Biochemist: The target is a CBS domain-containing protein from an Altiarchaeales archaeon: MKIKEIMHRATTVECPMSISDIAKLMCEKNIGSVLAEKDGCVMVVTERDILKKVVALDKDPKKTKVSDIMTRCAHTIDSNSDVFEASDIFNKYHIRRLPVTEEGKIIGMVTARDVAKSLIYLGLRANITKRSRYVRSKYR

The starting binder is a nanobody: DVQLQASGGGSVQAGGSLRLSCVASQNIDSFDYMGWYRQVPGSQRERVALIVKDSTYYAGSVEGRFTISRDNAKNSIYLQMNNLKPEDSAVYYCRAAGDDDYWGQGTQVTVSS

Predicted starting complex, target first:
């Protein structure tokens, strides 16, 4: 099962956009984070970043850019990767969200919950197949 | 399927002006933002101008010379390019960003010395 089969769409923004504009987008789309791309790297701005780095510091959201407060995502996953690879990344780095890329472009987001649900589904399919082989073997 | 039709390119002498147009096949209010990008052969595509609702953003190299605008009734955005320089020569693409990412076919701008 590939990551692109279970991922969700990500909202992307451009580095020079104001925090005022992206906050409006976040409200309109009812989302807590946006992604950007810089020099081949995936960057993120969250609601918490806006609170901590803009509002709490009394900065003007109209004059503050995405590039001023965005942070690099340390880990991403290719859309054609297997869900087990994503599971390994979530477990190893204790993270819950993973941006999905294809040909260097941000195309989505996958969560640890999405992957856990997919692994349960795959385990159920494997148990059904294993049970079918066991029944045939028993009556031979 | 969203289509973007870019036009208005051409050849001008340095100091001249051009106006680019990009017509969308649907209501442009439905996009998160739109913009103009340019590319010369062998280089990465460069962001030139963005329009996000009523906010506009420009690359430093074109600020004060270029103006992005939109006309919702015509489902169009425009790029007015004044005081053109040879460095502005490129293929110009319009883009619409939303649930999906859409690009126009491009229009060539050539500025001679």
């Amino acid at each position: 099962m590939k990551i692109k089969e279970i991922m969700h769409r990500a909202t992307t923004v451009e580095c020079p956009m104001s925090i005022s504009d992206i906050a409006k987008l976040m409200c309109e789309k009812n989302i807590g984070s946006v992604l950007a791309e810089k020099d081949g790297c995936v960057m993120v701005v969250t609601e918490r970043d806006i609170l901590k780095k803009v509002v709490a510091l009394d900065k003007d959201p109209k004059k503050t850019k995405v590039s001023d407060i965005m942070t690099r995502c340390a880990h991403t996953i290719d859309s054609n990767s297997d869900v087990f690879e994503a599971s390994d990344i979530f477990n190893k780095y204790h993270i819950r969200r993973l941006p999905v890329t294809e040909e260097g472009k941000i195309i989505g987001m996958v969560t640890a919950r999405d992957v856990a649900k997919s692994l349960i589904y795959l385990g159920l399919r494997a148990n059904i197949t294993k049970r079918s082989r066991y029944v045939r073997s028993k009556y031979r | 399927d969203v289509q973007l039709q870019a036009s208005g390119g051409g050849s001008v002498q340095a100091g001249g002006s051009l106006r680019l147009s990009c017509v969308a096949s649907q209501n442009i209010d439905s996009f998160d933002y739109m913009g103009w990008y340019r590319q010369v052969p062998g280089s990465q595509r460069e962001r030139v101008a963005l329009i996000v609702k009523d906010s506009t953003y420009y690359a430093g190299s074109v600020e004060g010379r270029f103006t992005i605008s939109r006309d919702n009734a015509k489902n169009s955005i425009y790029l007015q390019m004044n005081n053109l320089k040879p460095e502005d020569s490129a293929v110009y693409y319009c883009r619409a960003a939303g649930d999906d990412d859409y690009w126009g076919q491009g229009t060539q701008v050539t500025v001679s010395s």

How does it sit?

Structural biologist: Every structure and binding outcome here is computed rather than measured. Numbering is sequential along each chain, not an antibody scheme.

The nanobody covers a loop and adjoining helix. The target's Glu14 forms salt bridges with binder Arg47 and Arg95 and a hydrogen bond with Tyr37. Binder Tyr33, Leu50, Val52, Ser55 and Tyr57 line the target stretch from Val13 to Asp21. Binder Asp32 and Asp99 pair with target Lys29, and Asp100 with target Arg9.

Biochemist: Would the Val52→Leu mutant, in CDR2, bind less well than the starting design?

Structural biologist: No, it is predicted to bind far better, and becomes the running best. Both side chains rest against target Met17 and Asp21, but the longer leucine probably fills the space more snugly. Binder Tyr33 also gains a hydrogen bond to target Glu14.

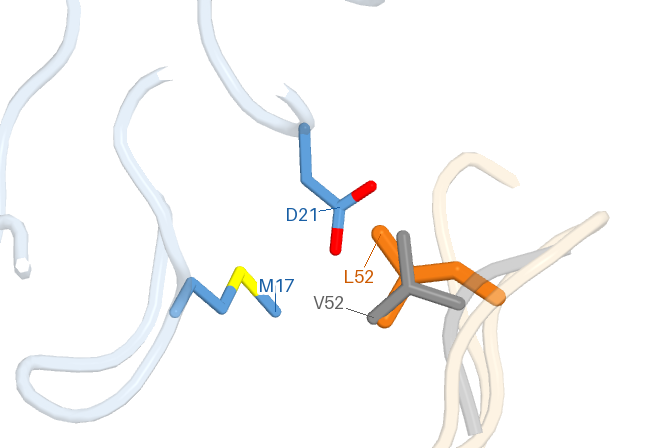
Val52→Leu beside target Met17 and Asp21, with the old side chain gray, the new one orange and target residues blue. Only one of the repeated predictions is pictured each time, with dashes for its possible hydrogen bonds; a bond that most other predictions lack is treated as absent in the text.

Biochemist: Rate Arg95→Trp, in CDR3, as positive, negative or null for affinity.

Structural biologist: Strongly negative in the prediction. No reliable bound arrangement emerges, but a neutral ring cannot replace arginine's salt bridge to target Glu14, which may explain the loss.

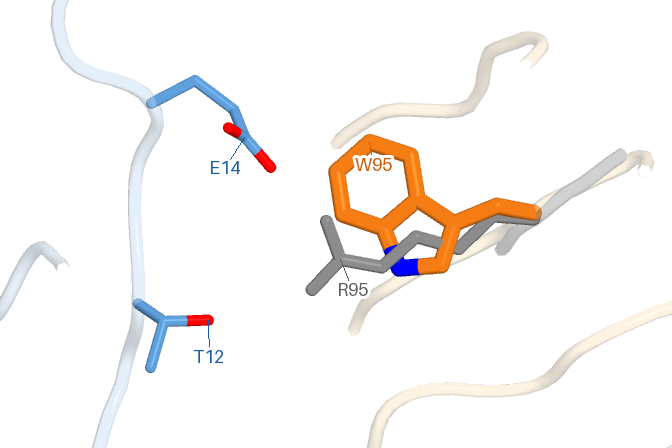
Arg95→Trp overlaid on the earlier pose, near target Thr12 and Glu14.

Biochemist: True or false: Tyr57→Ala/Asp99→Leu, in CDR2 and CDR3, would cost some binding.

Structural biologist: True, predicted binding falls sharply, and the placement is uncertain. Alanine lacks the ring that lay against target Pro16 and Met17 and the hydroxyl suited to bonding with Ser18 and Asp21. Leucine cannot pair with target Lys29. Either replacement could be responsible.

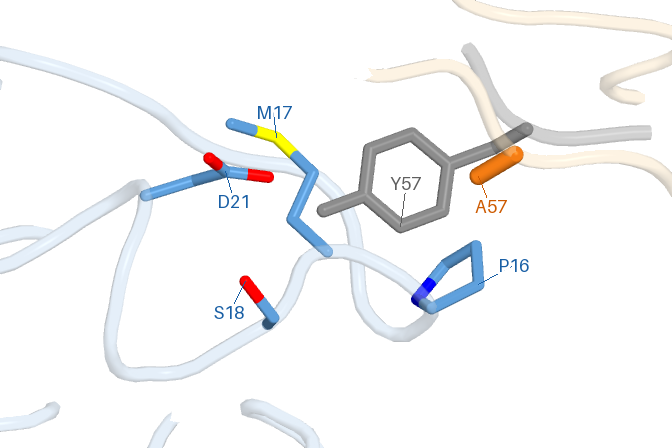
Tyr57→Ala with target Pro16, Met17, Ser18 and Asp21.

Biochemist: Would Asp99→Glu bind less well than the running best?

Structural biologist: No, it is expected to bind about as well, so aspartate stays. Glutamate only grazes target Arg9, giving up the backbone hydrogen bond there and the salt bridge to Lys29. Those contacts appear dispensable.

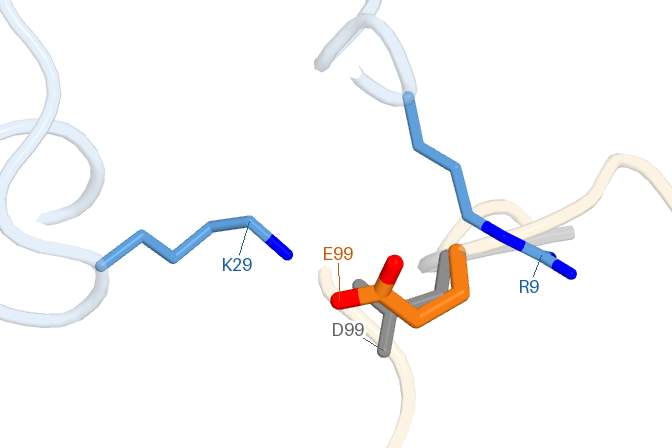
Asp99→Glu with target Arg9 and Lys29.

Biochemist: How would you rate Leu50→Tyr, in CDR2?

Structural biologist: Very negative for modelled affinity. Leucine sits against target Glu14, where a bulky ring might crowd the surrounding salt bridges, though there is no dependable structure to check.

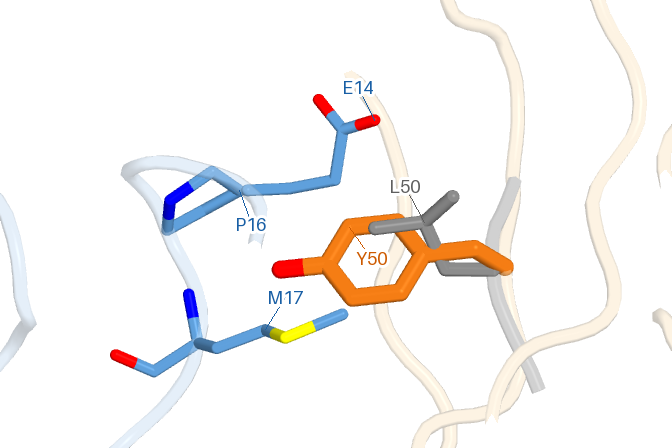
Leu50→Tyr overlaid on the earlier pose, near target Glu14, Pro16 and Met17.

Biochemist: True or false: Tyr33→Leu/Tyr57→Arg, in CDR1 and CDR2, would weaken binding.

Structural biologist: True, a large loss is predicted, with no clear docking position. Both tyrosines touch target Met17, and Tyr33 also covers Val13 and Glu14. Losing their flat rings plausibly undermines that packing, but the effects cannot be separated.

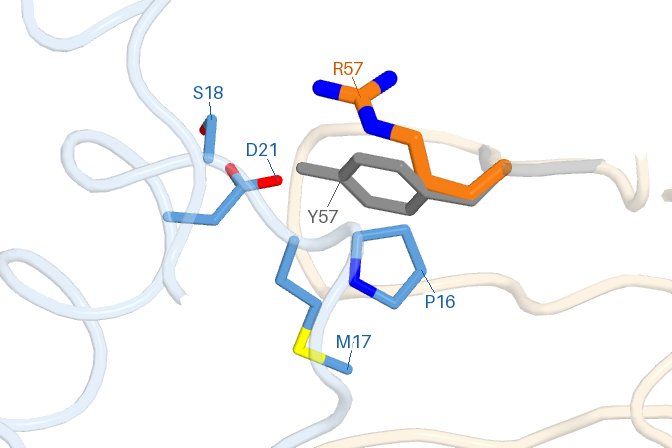
Tyr57→Arg overlaid on the earlier pose, near target Pro16, Met17, Ser18 and Asp21.

Biochemist: Would Asp32→Ile/Gly98→Asp, in CDR1 and CDR3, bind less well?

Structural biologist: Yes, far less well, as modelled. Isoleucine still leans on target Leu25 and Lys29 but loses the salt bridge. Gly98 just brushed that lysine, and the new aspartate finds no lasting partner. The lost charge pair or a less flexible CDR3 could be the cause.

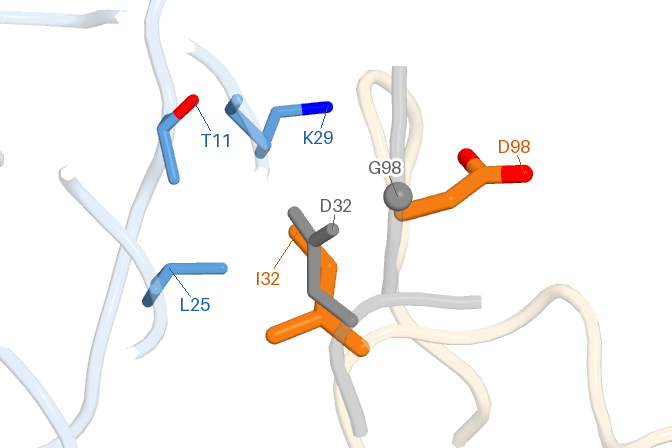
Asp32→Ile/Gly98→Asp with target Thr11, Leu25 and Lys29.

Biochemist: Is Leu52→Ala/Asp99→Glu positive, negative or null?

Structural biologist: Strongly negative, by prediction, and the binder has no convincing placement. Since Asp99→Glu alone changes little, suspicion falls on alanine, probably too short to match leucine's packing against target Met17 and Asp21.

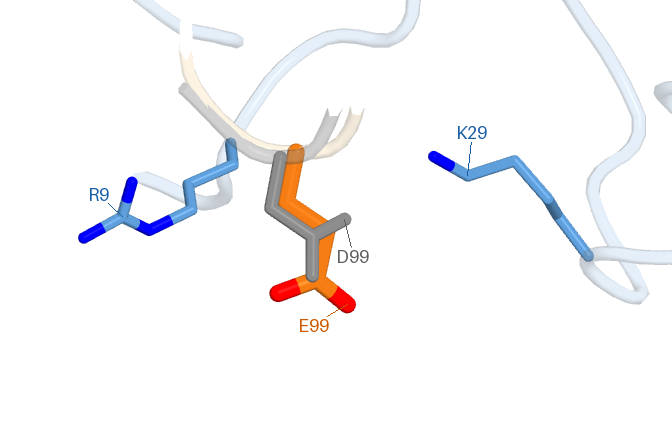
Asp99→Glu overlaid on the earlier pose, near target Arg9 and Lys29.

Biochemist: True or false: Arg95→Val would cost binding.

Structural biologist: True, computed binding drops steeply, leaving the complex ill-defined. Small valine and large tryptophan both fare badly, which suggests that the positive charge reaching target Glu14 is what matters.

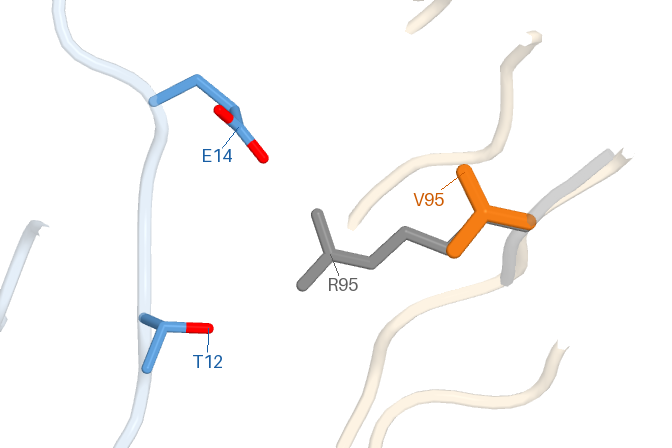
Arg95→Val overlaid on the earlier pose, near target Thr12 and Glu14.

Biochemist: Would Leu50→Phe/Leu52→Trp bind less well than the running best?

Structural biologist: Yes, much weaker binding is predicted, without a trustworthy arrangement. The leucines fit against target Glu14, Met17 and Asp21, and either larger ring might hold the surfaces apart.

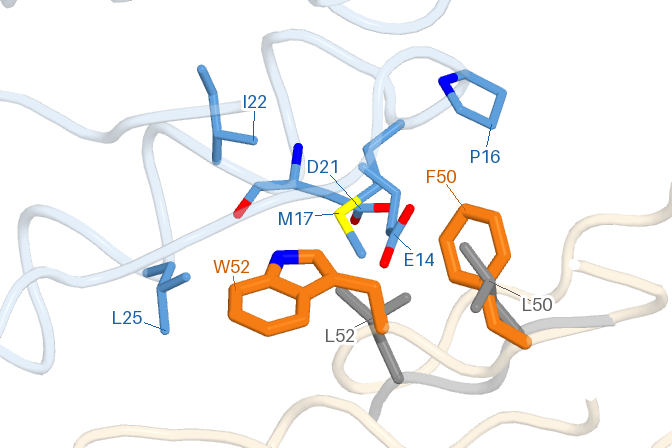
Leu50→Phe/Leu52→Trp overlaid on the earlier pose, near target Glu14, Met17, Asp21 and Leu25.

Biochemist: Rate Tyr57→Pro for affinity.

Structural biologist: Heavily negative, according to the prediction. The new contacts are uncertain, but proline cannot reproduce tyrosine's reach across target Pro16, Met17, Ser18 and Asp21, and it may distort the binder's backbone.

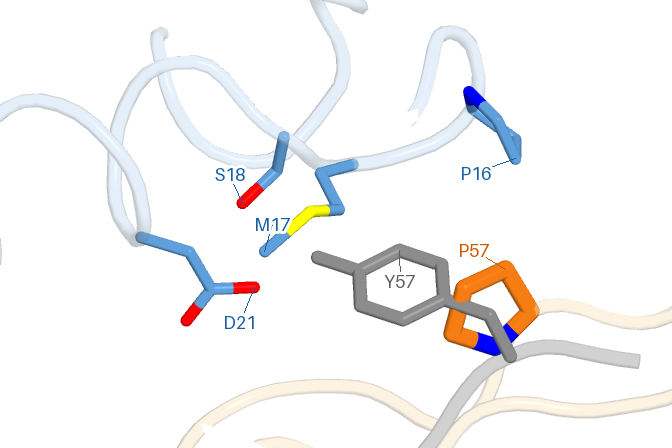
Tyr57→Pro with target Pro16, Met17, Ser18 and Asp21.

Biochemist: True or false: Tyr33→Asn/Leu52→Tyr would lose some binding.

Structural biologist: True, the expected loss is large, and the binding geometry is unresolved. Asparagine offers less surface to target Val13, Glu14 and Met17, while tyrosine adds bulk near Asp21. Either could spoil the fit.

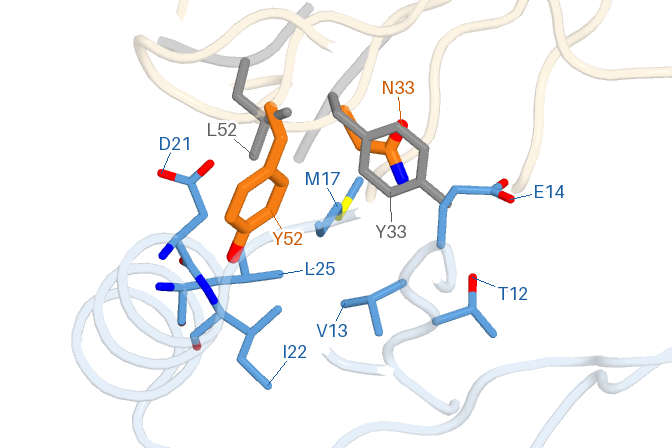
Tyr33→Asn/Leu52→Tyr overlaid on the earlier pose, near target Val13, Glu14, Met17 and Asp21.

Biochemist: Would the Leu50→Ser mutant bind less well?

Structural biologist: Yes, far less well in the prediction, with no settled orientation. Small, polar serine probably leaves a gap beside target Glu14. As tyrosine also does poorly, this position seems to need a medium-sized hydrophobic side chain.

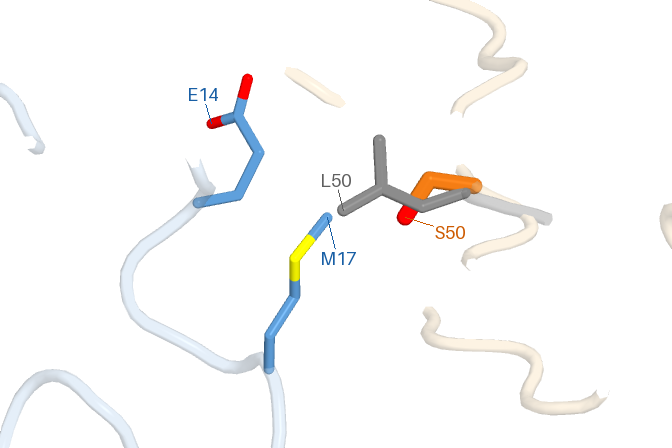
Leu50→Ser overlaid on the earlier pose, near target Glu14 and Met17.

Biochemist: Rate Ala97→Asn/Asp100→Gly, both in CDR3.

Structural biologist: Positive for predicted affinity, so both join Leu52 in the running best. Alanine had no consistent partner, whereas asparagine's amide can hydrogen-bond, and it reaches target Thr12. Glycine gives up the salt bridge to target Arg9 and hardly meets it. Binder Tyr33 also loses contact with target Val13, and Tyr37 its bond to Glu14. The new bond or added loop flexibility may outweigh those losses, but neither replacement is isolated.

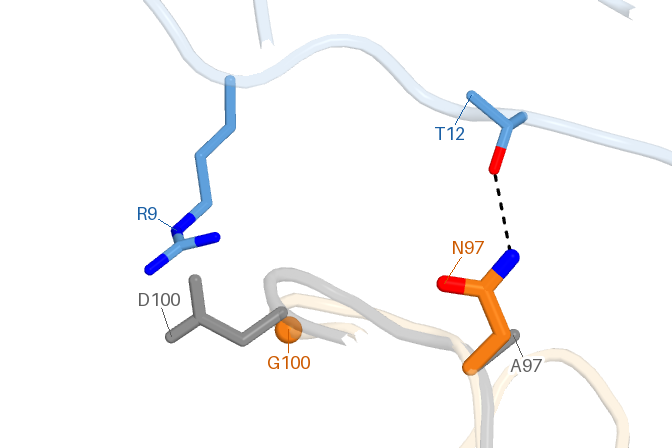
Ala97→Asn/Asp100→Gly with target Arg9 and Thr12.

Biochemist: True or false: Leu50→Val/Tyr57→Arg would cost this new running best some binding.

Structural biologist: True, modelled binding is far weaker. Valine only skims target Glu14 and Met17. Yet arginine keeps the packing against target Pro16 and Met17, hydrogen-bonds to Ser18 and the Pro16 backbone, and forms a salt bridge with Asp21, while binder Tyr37 regains its bond to Glu14. Looser packing at position 50 may contribute, but the contacts don't readily explain so large a drop.

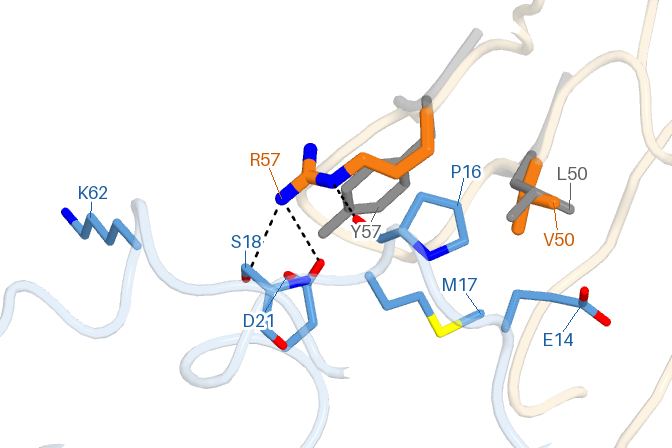
Leu50→Val/Tyr57→Arg with target Glu14, Pro16, Met17, Ser18 and Asp21.

Biochemist: Would Leu52→Trp/Ser55→His, both in CDR2, bind less well?

Structural biologist: Yes, it is predicted to bind less well. Tryptophan still touches target Asp21 but trades Met17 for Lys24 and Leu25 along the helix. Histidine keeps serine's hydrogen bond to Asp21 and adds packing there, and binder Tyr33 again meets target Val13. Leaving Met17 may be the cost, though histidine could share the blame.

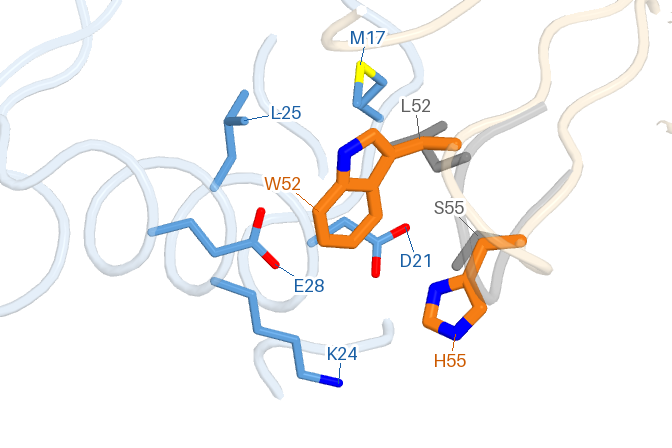
Leu52→Trp/Ser55→His with target Met17, Asp21, Lys24 and Leu25.

Biochemist: Positive, negative or null for Tyr33→Phe/Tyr57→Trp?

Structural biologist: Null is the prediction, so the running best stands. Phenylalanine keeps the packing against target Glu14 and Met17 without the hydrogen bond, and tryptophan contacts only Pro16. Binder Tyr37 regains its bond to Glu14 and Leu50 reaches Met17, perhaps compensating. The rings may matter more than their hydroxyls.

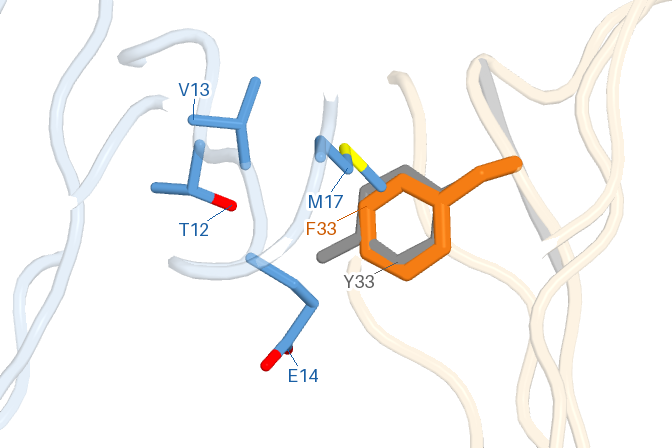
Tyr33→Phe with target Thr12, Val13, Glu14 and Met17.

Biochemist: Which design is best overall?

Structural biologist: Val52→Leu/Ala97→Asn/Asp100→Gly, which has a confidently modelled interface and is predicted to bind far better than the start: DVQLQASGGGSVQAGGSLRLSCVASQNIDSFDYMGWYRQVPGSQRERVALILKDSTYYAGSVEGRFTISRDNAKNSIYLQMNNLKPEDSAVYYCRANGDGDYWGQGTQVTVSS

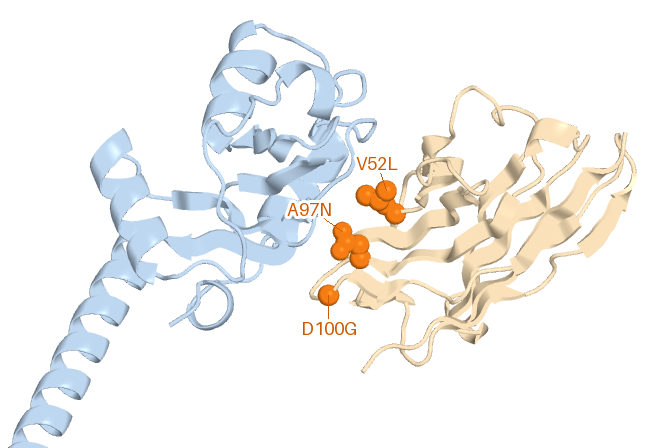
The final complex, with the target pale blue, the binder pale orange and side chains that differ from the start as orange spheres.

Biochemist: What does this target want from a binder?

Structural biologist: The predictions favor positive charge at target Glu14, from Arg95 alongside the unvaried Arg47. Around target Glu14, Pro16 and Met17, they favor leucines at binder positions 50 and 52 and, apparently, aromatic rings at 33 and 57. Asp32 facing target Lys29 and Asn97 facing Thr12, together with Gly100, also look useful, though that evidence comes from paired replacements. Binder position 99 tolerates glutamate. Avoid neutralizing Arg95, putting proline at 57, or swapping either leucine for something much smaller or bulkier.